# Substitutions in a minibinder against a polyketide cyclase

The target was a polyketide cyclase from Actinomycetes.

Target sequence: MWKAEASCAASPSRVWQVMSNITAWPEMLPTCDAVEPVDNNQAGPGVNAAYVVRQPRLPKARWVITDWRPGEAFTWVSVVPGIRTTGIHEVTENPDGSTLRVGIDWSGPLAWLPKLLYSRLTKRYLQTEVTTFARLAESQ

Starting minibinder: SLEELERKLRQAEEYLRAARRQLRHARRQRREARRRGASPEEMEEIEFTIESLEDAIRMARRAIRKLRREIREERRRRQ

In silico complex, binder last:
């Protein structure tokens, strides 16, 4: 699993508001070109909500939320034959504000493929993502 | 190891062959769905499948090139 972490002065609730606003990510993140909800997600994000995400230099991916804990964390999964990709986004309280963590894990019989091709890029994108969310949460 | 690299190369080559077969099938499915006047929802799913297979092929080809380079380098080190 590849992880990135940042700290900020904003509260966990404020960080969550920024980080969980998935459809706004193309406007927040240089690492995200587009997010399109599948089936319009009328009730908003939650378990089973799905999104098609485009990122520079990565394949387009359909992600399905598998865990949604408001104010704390969400997990989503993208599956293609032989490869399961799990994305983790979480915030926890620390004495000076919040700690943000984002992570990616590849599993399955062909998990070595994306590890071979995308590990360096993924590490950079995770760091940019967590740093960007931290800065945005502090500016609110 | 050289043995591990060669196994991964064979896996990537089989994955590429499978993805190409699936892409041909998905393209036939698209033609048939167009003839039927399939719903926008059905057409969207077929197009997503095709795009996903095209991505898988690009990924496999890139992995094959990288593995072949690594194998050549490993063979040179063993001389």
């Amino acid at each position: 699993m590849w992880k990135a972490e940042a700290s900020c002065a904003a509260s966990p609730s404020r960080v969550w508001q920024v980080m969980s606003n998935i459809t706004a990510w193309p406007e927040m993140l240089p690492t995200c070109d587009a997010v399109e909800p599948v089936d319009n997600n009328q009730a908003g994000p939650g378990v089973n909500a799905a999104y098609v995400v485009r990122q520079p230099r990565l394949p387009k991916a359909r992600w399905v939320i598998t865990d949604w804990r408001p104010g704390e964390a969400f997990t989503w999964v993208s599956v293609v034959p032989g490869i399961r990709t799990t994305g983790i986004h979480e915030v926890t309280e620390n004495p000076d504000g919040s700690t943000l963590r984002v992570g990616i894990d590849w599993s399955g019989p062909l998990a070595w493929l994306p590890k071979l091709l995308y590990s360096r890029l993924t590490k950079r994108y995770l760091q940019t993502e967590v740093t960007t969310f931290a800065r945005l949460a502090e500016s609110q | 190891s050289l043995e591990e690299l060669e196994r991964k190369l064979r896996q990537a080559e089989e994955y590429l062959r499978a993805a190409r077969r699936q892409l041909r099938h998905a393209r036939r499915q698209r033609r048939e769905a167009r003839r039927r006047g399939a719903s926008p929802e059905e057409m969207e799913e077929i197009e997503f499948t095709i795009e996903s297979l095209e991505d898988a092929i690009r990924m496999a080809r890139r992995a094959i090139r990288k593995l072949r380079r690594e194998i050549r380098e490993e063979r040179r080190r063993r001389q």

Every structure and effect described here was computed by a model, not measured.

1. Q11V+M59W+L67W+E70V greatly reduced predicted binding relative to the starting design, the first parent. In that parent, binder Q11 hydrogen-bonded to target W112, while binder M59 and L67 lay against a hydrophobic patch formed by target W112, L116 and L117. The variant could not be placed reliably on the target. The tryptophans may have crowded the patch, but no single substitution could be blamed.

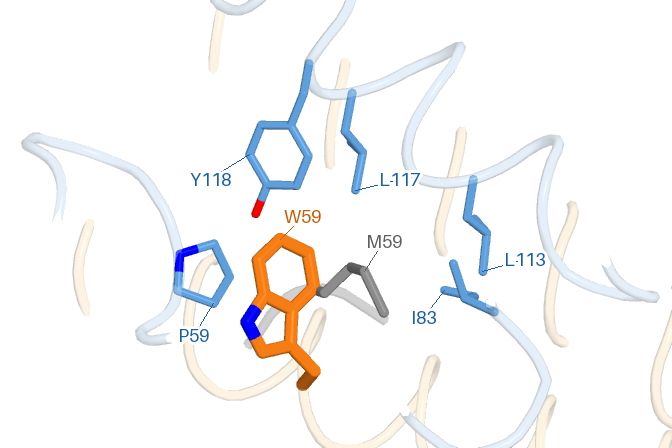
M59W near target P59, I83, L113, L117 and Y118, with the old side chain in gray, the new one in orange and target residues in blue. In every panel, a dashed line is a polar contact in that particular model; the discussion ignores those that don't recur across predictions.

2. With K8F+Y15N+D55T+E70D, predicted binding was sharply reduced. Binder F8 still met target W112, but binder N15 kept only target L110, whereas the tyrosine had also reached L113. Binder position 55 traded target P59 for V80, and the salt bridge from binder E45 to target R62 disappeared. Such scattered changes suggested that the whole binder had shifted.

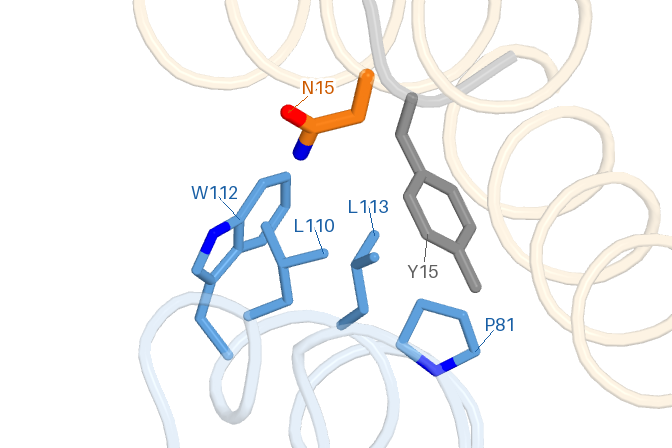
Y15N with target P81, L110, W112 and L113.

3. A63G left predicted binding essentially unchanged. The binder's alanine had rested on target L117, while glycine only grazed that residue and its neighbors L113 and L116. The methyl group apparently contributed little on balance, and the starting design remained the parent.

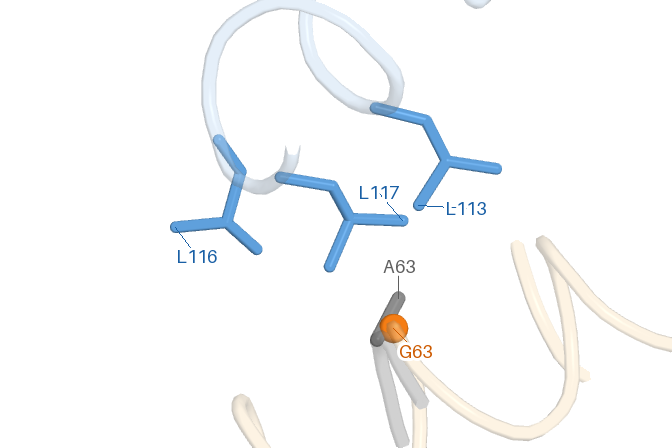
A63G beside target L113, L116 and L117.

4. A56L improved predicted binding. The alanine, on the binder's second helix, had no consistent partner, but leucine reached target V80 and P81. Binder Y15 also gained a hydrogen bond to the backbone of target P81. The longer nonpolar side chain probably filled an empty space beside these nonpolar residues. This variant became the parent.

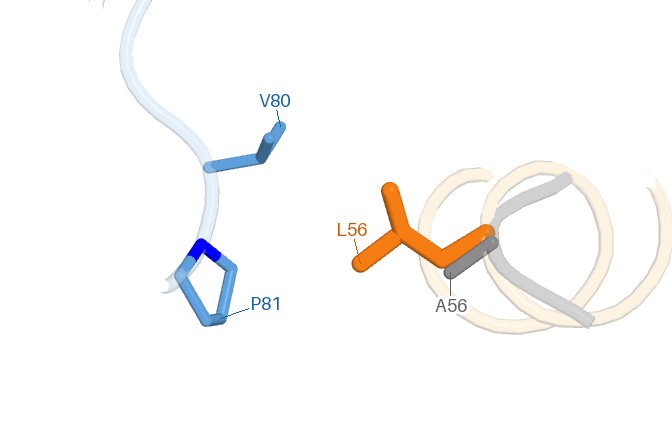
A56L with target V80 and P81.

5. For Q11F+F48Y+E51D+L67V, predicted binding was greatly reduced. Binder F11 could not form the glutamine's hydrogen bond to target W112, and the shorter binder V67 scarcely reached target W112 and L116. Binder Y48 gained a hydrogen bond to the backbone of target R62 but lost target V52 and K60. Binder D51 kept the salt bridge to target K60 while losing the one to R54. Any of these losses could have contributed.

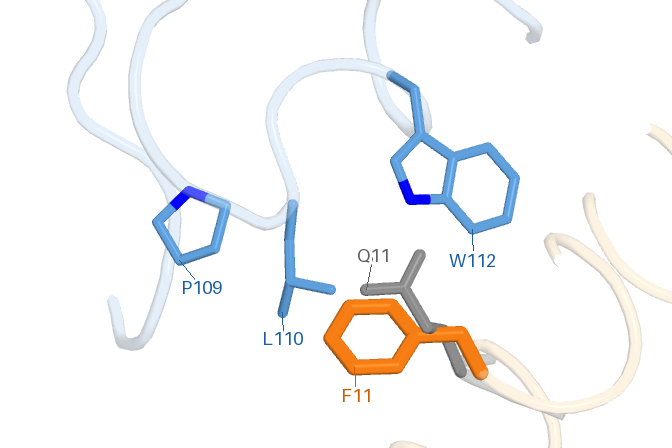
Q11F near target P109, L110 and W112.

6. A60L+K66I gave improved predicted binding. Binder L60 met target L113 from a position that had made no lasting contact, and binder I66 lay on target L116, as the lysine had. Binder A12 and A63 now touched target W112, although binder Y15 lost target P81 and L113. More nonpolar cover over the target's helical leucines was a plausible cause. The substitutions were not tested separately, and both joined A56L in the new parent.

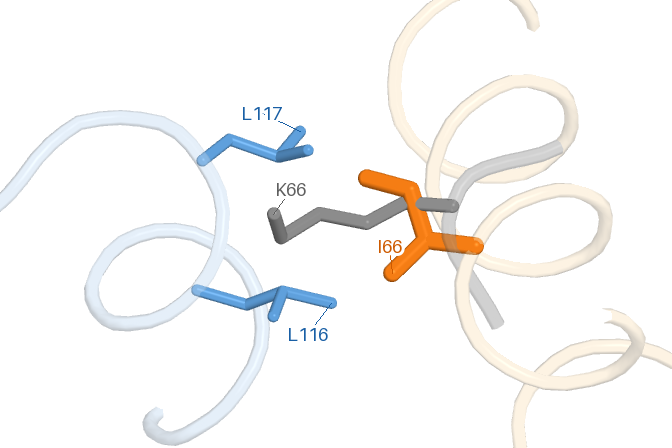
K66I beside target L116 and L117.

7. After S52T+D55K, predicted binding was about the same. Binder T52 settled against target V80, which serine had only brushed. Binder K55 preserved the contact with target P59 and added a hydrogen bond to the backbone of target K60. These extra contacts brought no evident benefit, so the parent was retained.

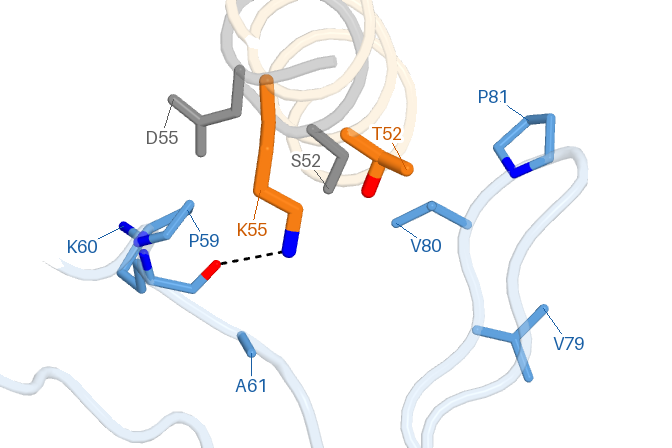
S52T+D55K with target P59, K60, A61, V79, V80 and P81.

8. Q22L+F48D reduced predicted binding. Binder position 22 stayed at the fringe of target P81 with either side chain. Binder D48 formed a salt bridge with target K60, but target R62 lost both the phenylalanine ring and its salt bridge with binder E45. The new charge pair was probably a poor exchange for aromatic packing, though an effect of Q22L could not be excluded.

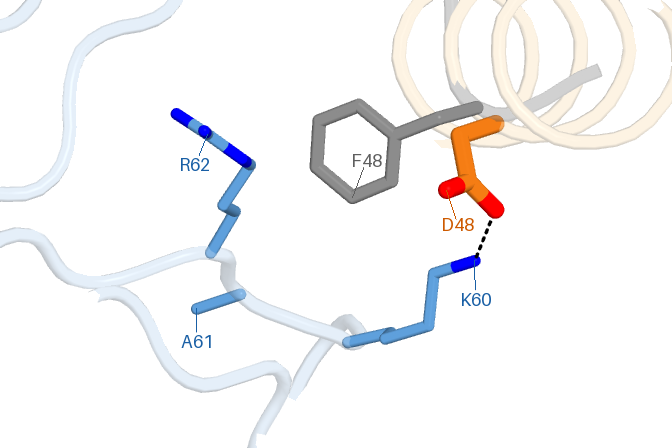
F48D near target K60, A61 and R62.

9. E45K+S52E+R62K+A63R reduced predicted binding by a wide margin. No dependable bound arrangement emerged, so the only clues came from the parent. There, binder E45 paired with target R62, which a lysine would be expected to repel. Binder A63 sat against target W112, where a long, charged arginine might not fit among the nearby leucines.

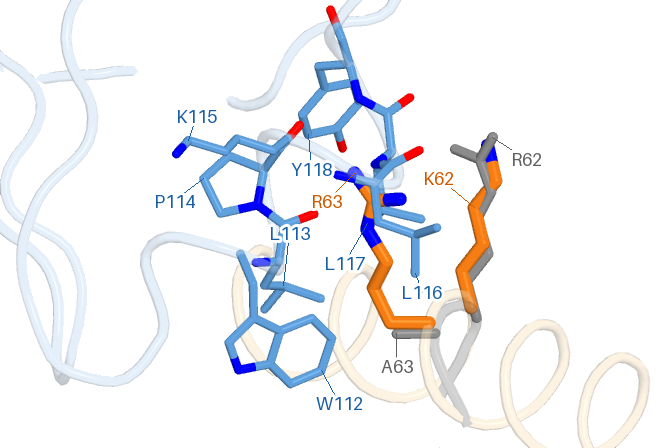
R62K+A63R, laid onto the parent's pose, with target residues W112 through Y118.

10. With S1N, predicted binding was effectively unchanged. Neither serine nor asparagine at the binder's amino terminus made a persistent contact with the target, which fitted the lack of effect. The substitution was not kept.

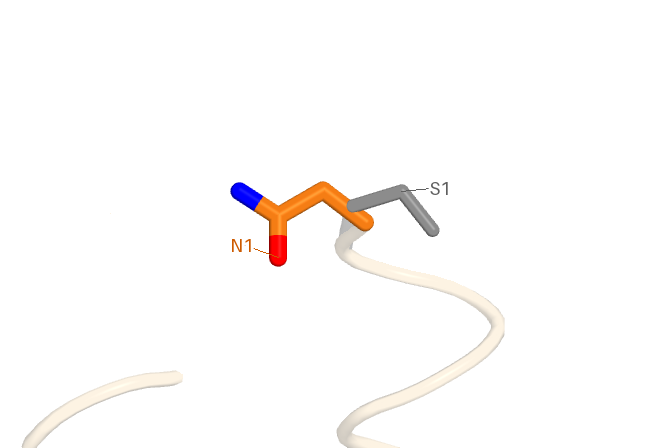
S1N, with no target residue near enough to be shown.

11. K8N+Q11T+A12G+A63G improved predicted binding. Binder N8 stayed on target W112, while binder T11 rested against target P109 and gave up the glutamine's hydrogen bonds. Both glycines made only glancing contact. Elsewhere, binder Y15, F48 and L60 gained packing against target P81, V52 and L110, respectively. Smaller side chains around the bulky target W112 may have let the binder sit more snugly, although A63G alone had been neutral in an earlier parent. All four substitutions passed into the new parent.

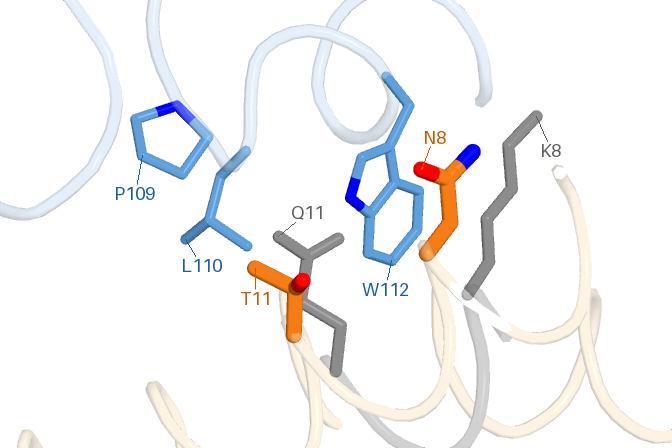
K8N+Q11T with target P109, L110 and W112.

12. E45L made no appreciable difference to predicted binding. It removed the binder's salt bridge to target R62, and the leucine found no regular partner. That bridge therefore seemed dispensable in this parent, perhaps because an exposed charge pair gains little over contact with water. The parent kept E45.

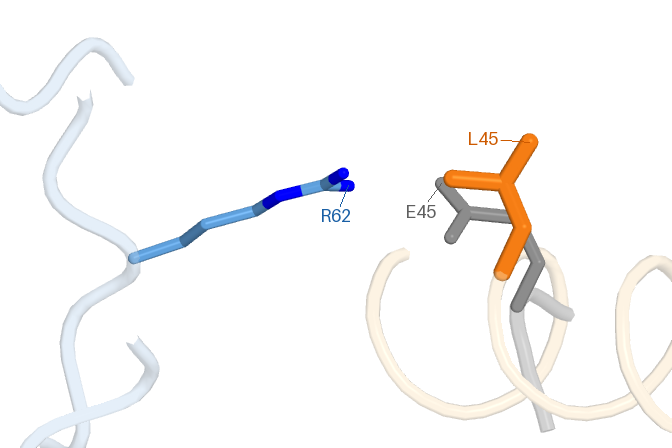
E45L and target R62.

13. Y15W left predicted binding much as it was. Tryptophan on the binder's first helix touched the same target loop residues as tyrosine: P81, G82, P109 and L110. Aromatic rings commonly stack well against prolines, and either ring appeared adequate here. The tyrosine was retained.

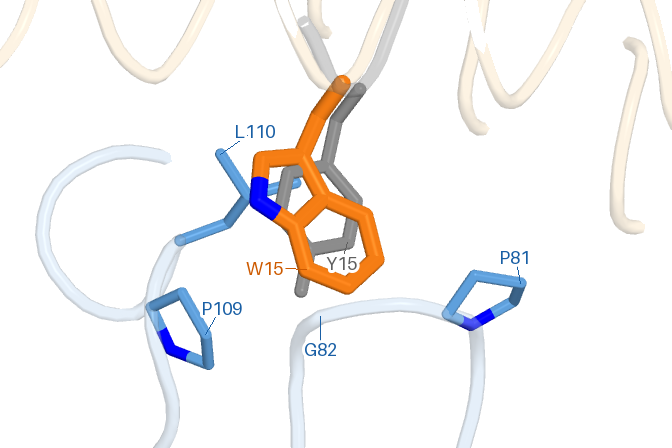
Y15W among target P81, G82, P109 and L110.

14. For I50V, predicted binding was practically unchanged. Although this position lay on the binder's second helix close to interface residues, neither side chain engaged the target consistently. Losing a carbon there seemed harmless, and the parent stayed the same.

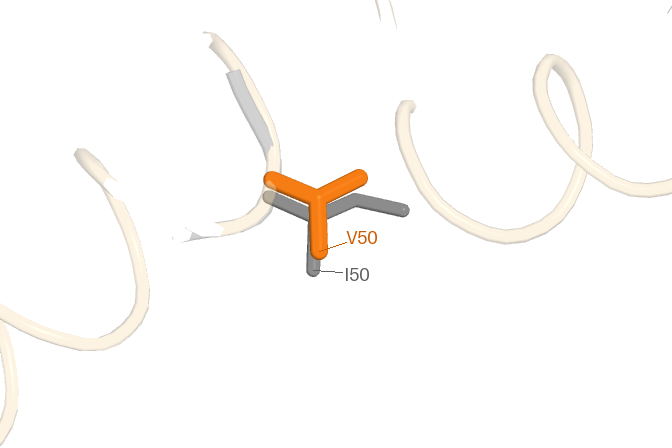
I50V, with no target residue within drawing distance.

15. L53M+G63H+L67D+E70D severely reduced predicted binding. The variant had no trustworthy placement on the target. In the parent, binder L53 and E70 were marginal to the interface, binder L67 leaned on target W112, and binder G63 skimmed the target's hydrophobic patch. A bulky histidine and a charged aspartate facing that patch were the likeliest causes, though neither was isolated.

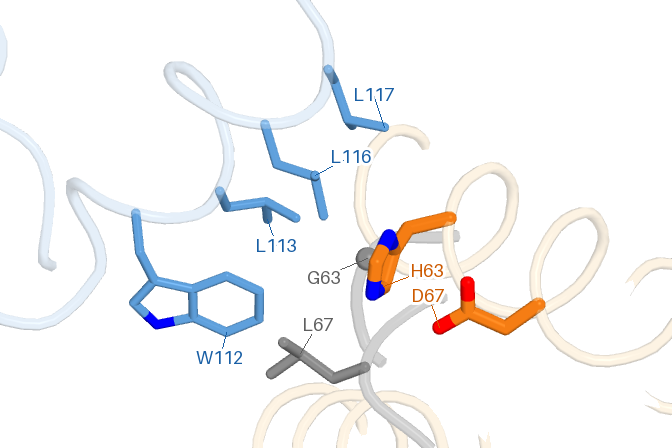
G63H+L67D near target W112, L113, L116 and L117.

16. With F48W+E51L, predicted binding remained about level. Binder W48 kept the phenylalanine's contacts with target V52, K60 and R62 and added A61. Binder L51 lost the salt bridge to target K60 but still lay along that residue. Lysine and arginine have nonpolar stems, and covering them may have mattered more than pairing with their charges. Neither substitution was carried forward.

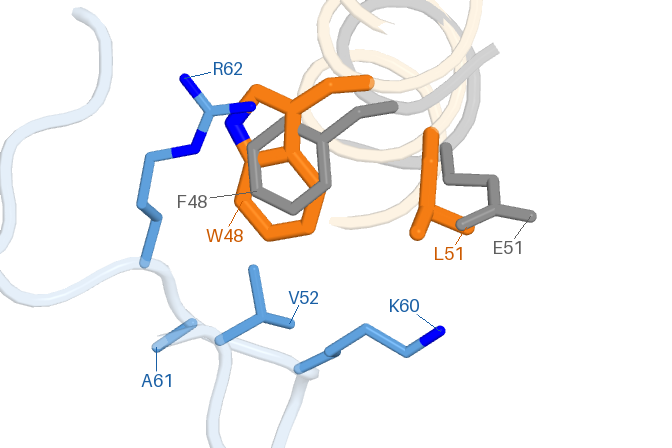
F48W+E51L with target V52, K60, A61 and R62.

17. T11F produced no clear change in predicted binding. The binder's phenylalanine met target P109 just as threonine had, and it was not adopted. This tolerance hinted that F11 was not the main problem in variant 5, although that variant had a different parent and lost a glutamine instead.

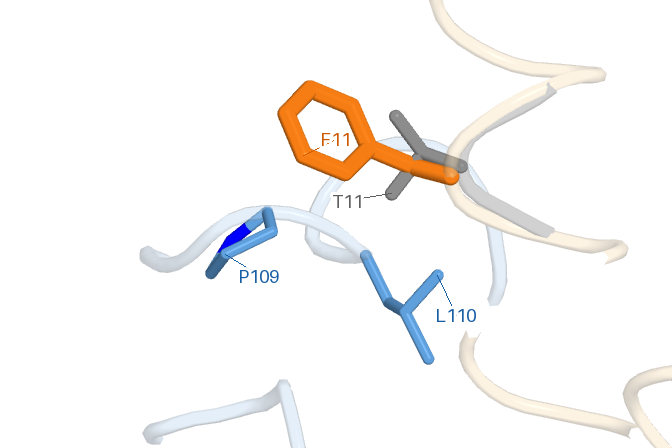
T11F beside target P109 and L110.

18. Y15H+E45D+F48V+L60M led to reduced predicted binding. Binder H15 held on to target P109 and L110 but lost P81 and G82. Binder D45 and V48 had no stable partners, and binder D55 left target P59. Binder M60 preserved the leucine's contacts with target L110 and L113. Since the salt bridge at binder position 45 had seemed dispensable, shrinking the two aromatic side chains was the more likely explanation.

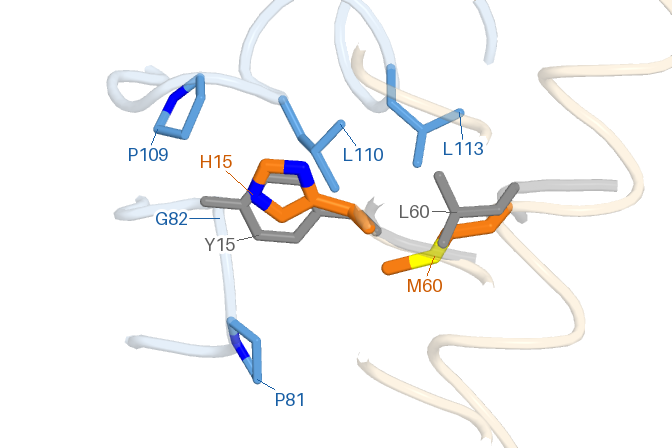
Y15H+L60M with target P81, G82, P109, L110 and L113.

The best design overall was variant 11, which carried K8N+Q11T+A12G+A56L+A60L+A63G+K66I. Its predicted binding was greatly improved over the starting design, and its interface was modelled with confidence.

Final sequence: SLEELERNLRTGEEYLRAARRQLRHARRQRREARRRGASPEEMEEIEFTIESLEDLIRMLRRGIRILRREIREERRRRQ

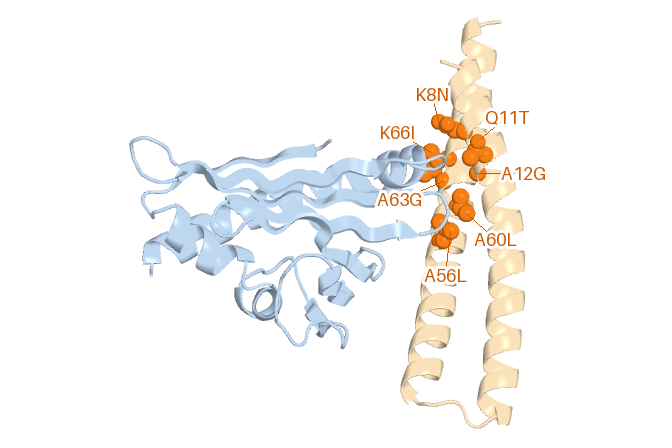
The final complex, with the target in pale blue, the binder in pale orange and side chains that differ from the start as orange spheres.

The predictions favored broad nonpolar cover of the target's helical patch of W112, L113, L116, L117 and Y118. Binder M59, L60, I66 and L67 supplied it, helped by binder R62 against target L117. Leucine at binder position 56 extended the cover to target P81 and was the only substitution that improved predicted binding by itself. Small residues at binder positions 8, 11, 12 and 63 were favored as a group, although position 11 also accepted phenylalanine.

The predictions also favored large aromatic side chains at two binder positions: tyrosine or tryptophan at 15, between target P81 and P109, and phenylalanine or tryptophan at 48, over target V52, K60 and R62. The salt bridge from either binder E45 or E51 could be given up with little predicted cost, and added polar contacts were no guarantee of a gain.

The evidence on what to avoid was less direct, because every reduction in predicted binding came from combined substitutions. With that limit, the predictions argued against bulky residues at binder position 63, against replacing binder L67 with tryptophan, valine or aspartate, and against smaller side chains at binder positions 15 and 48.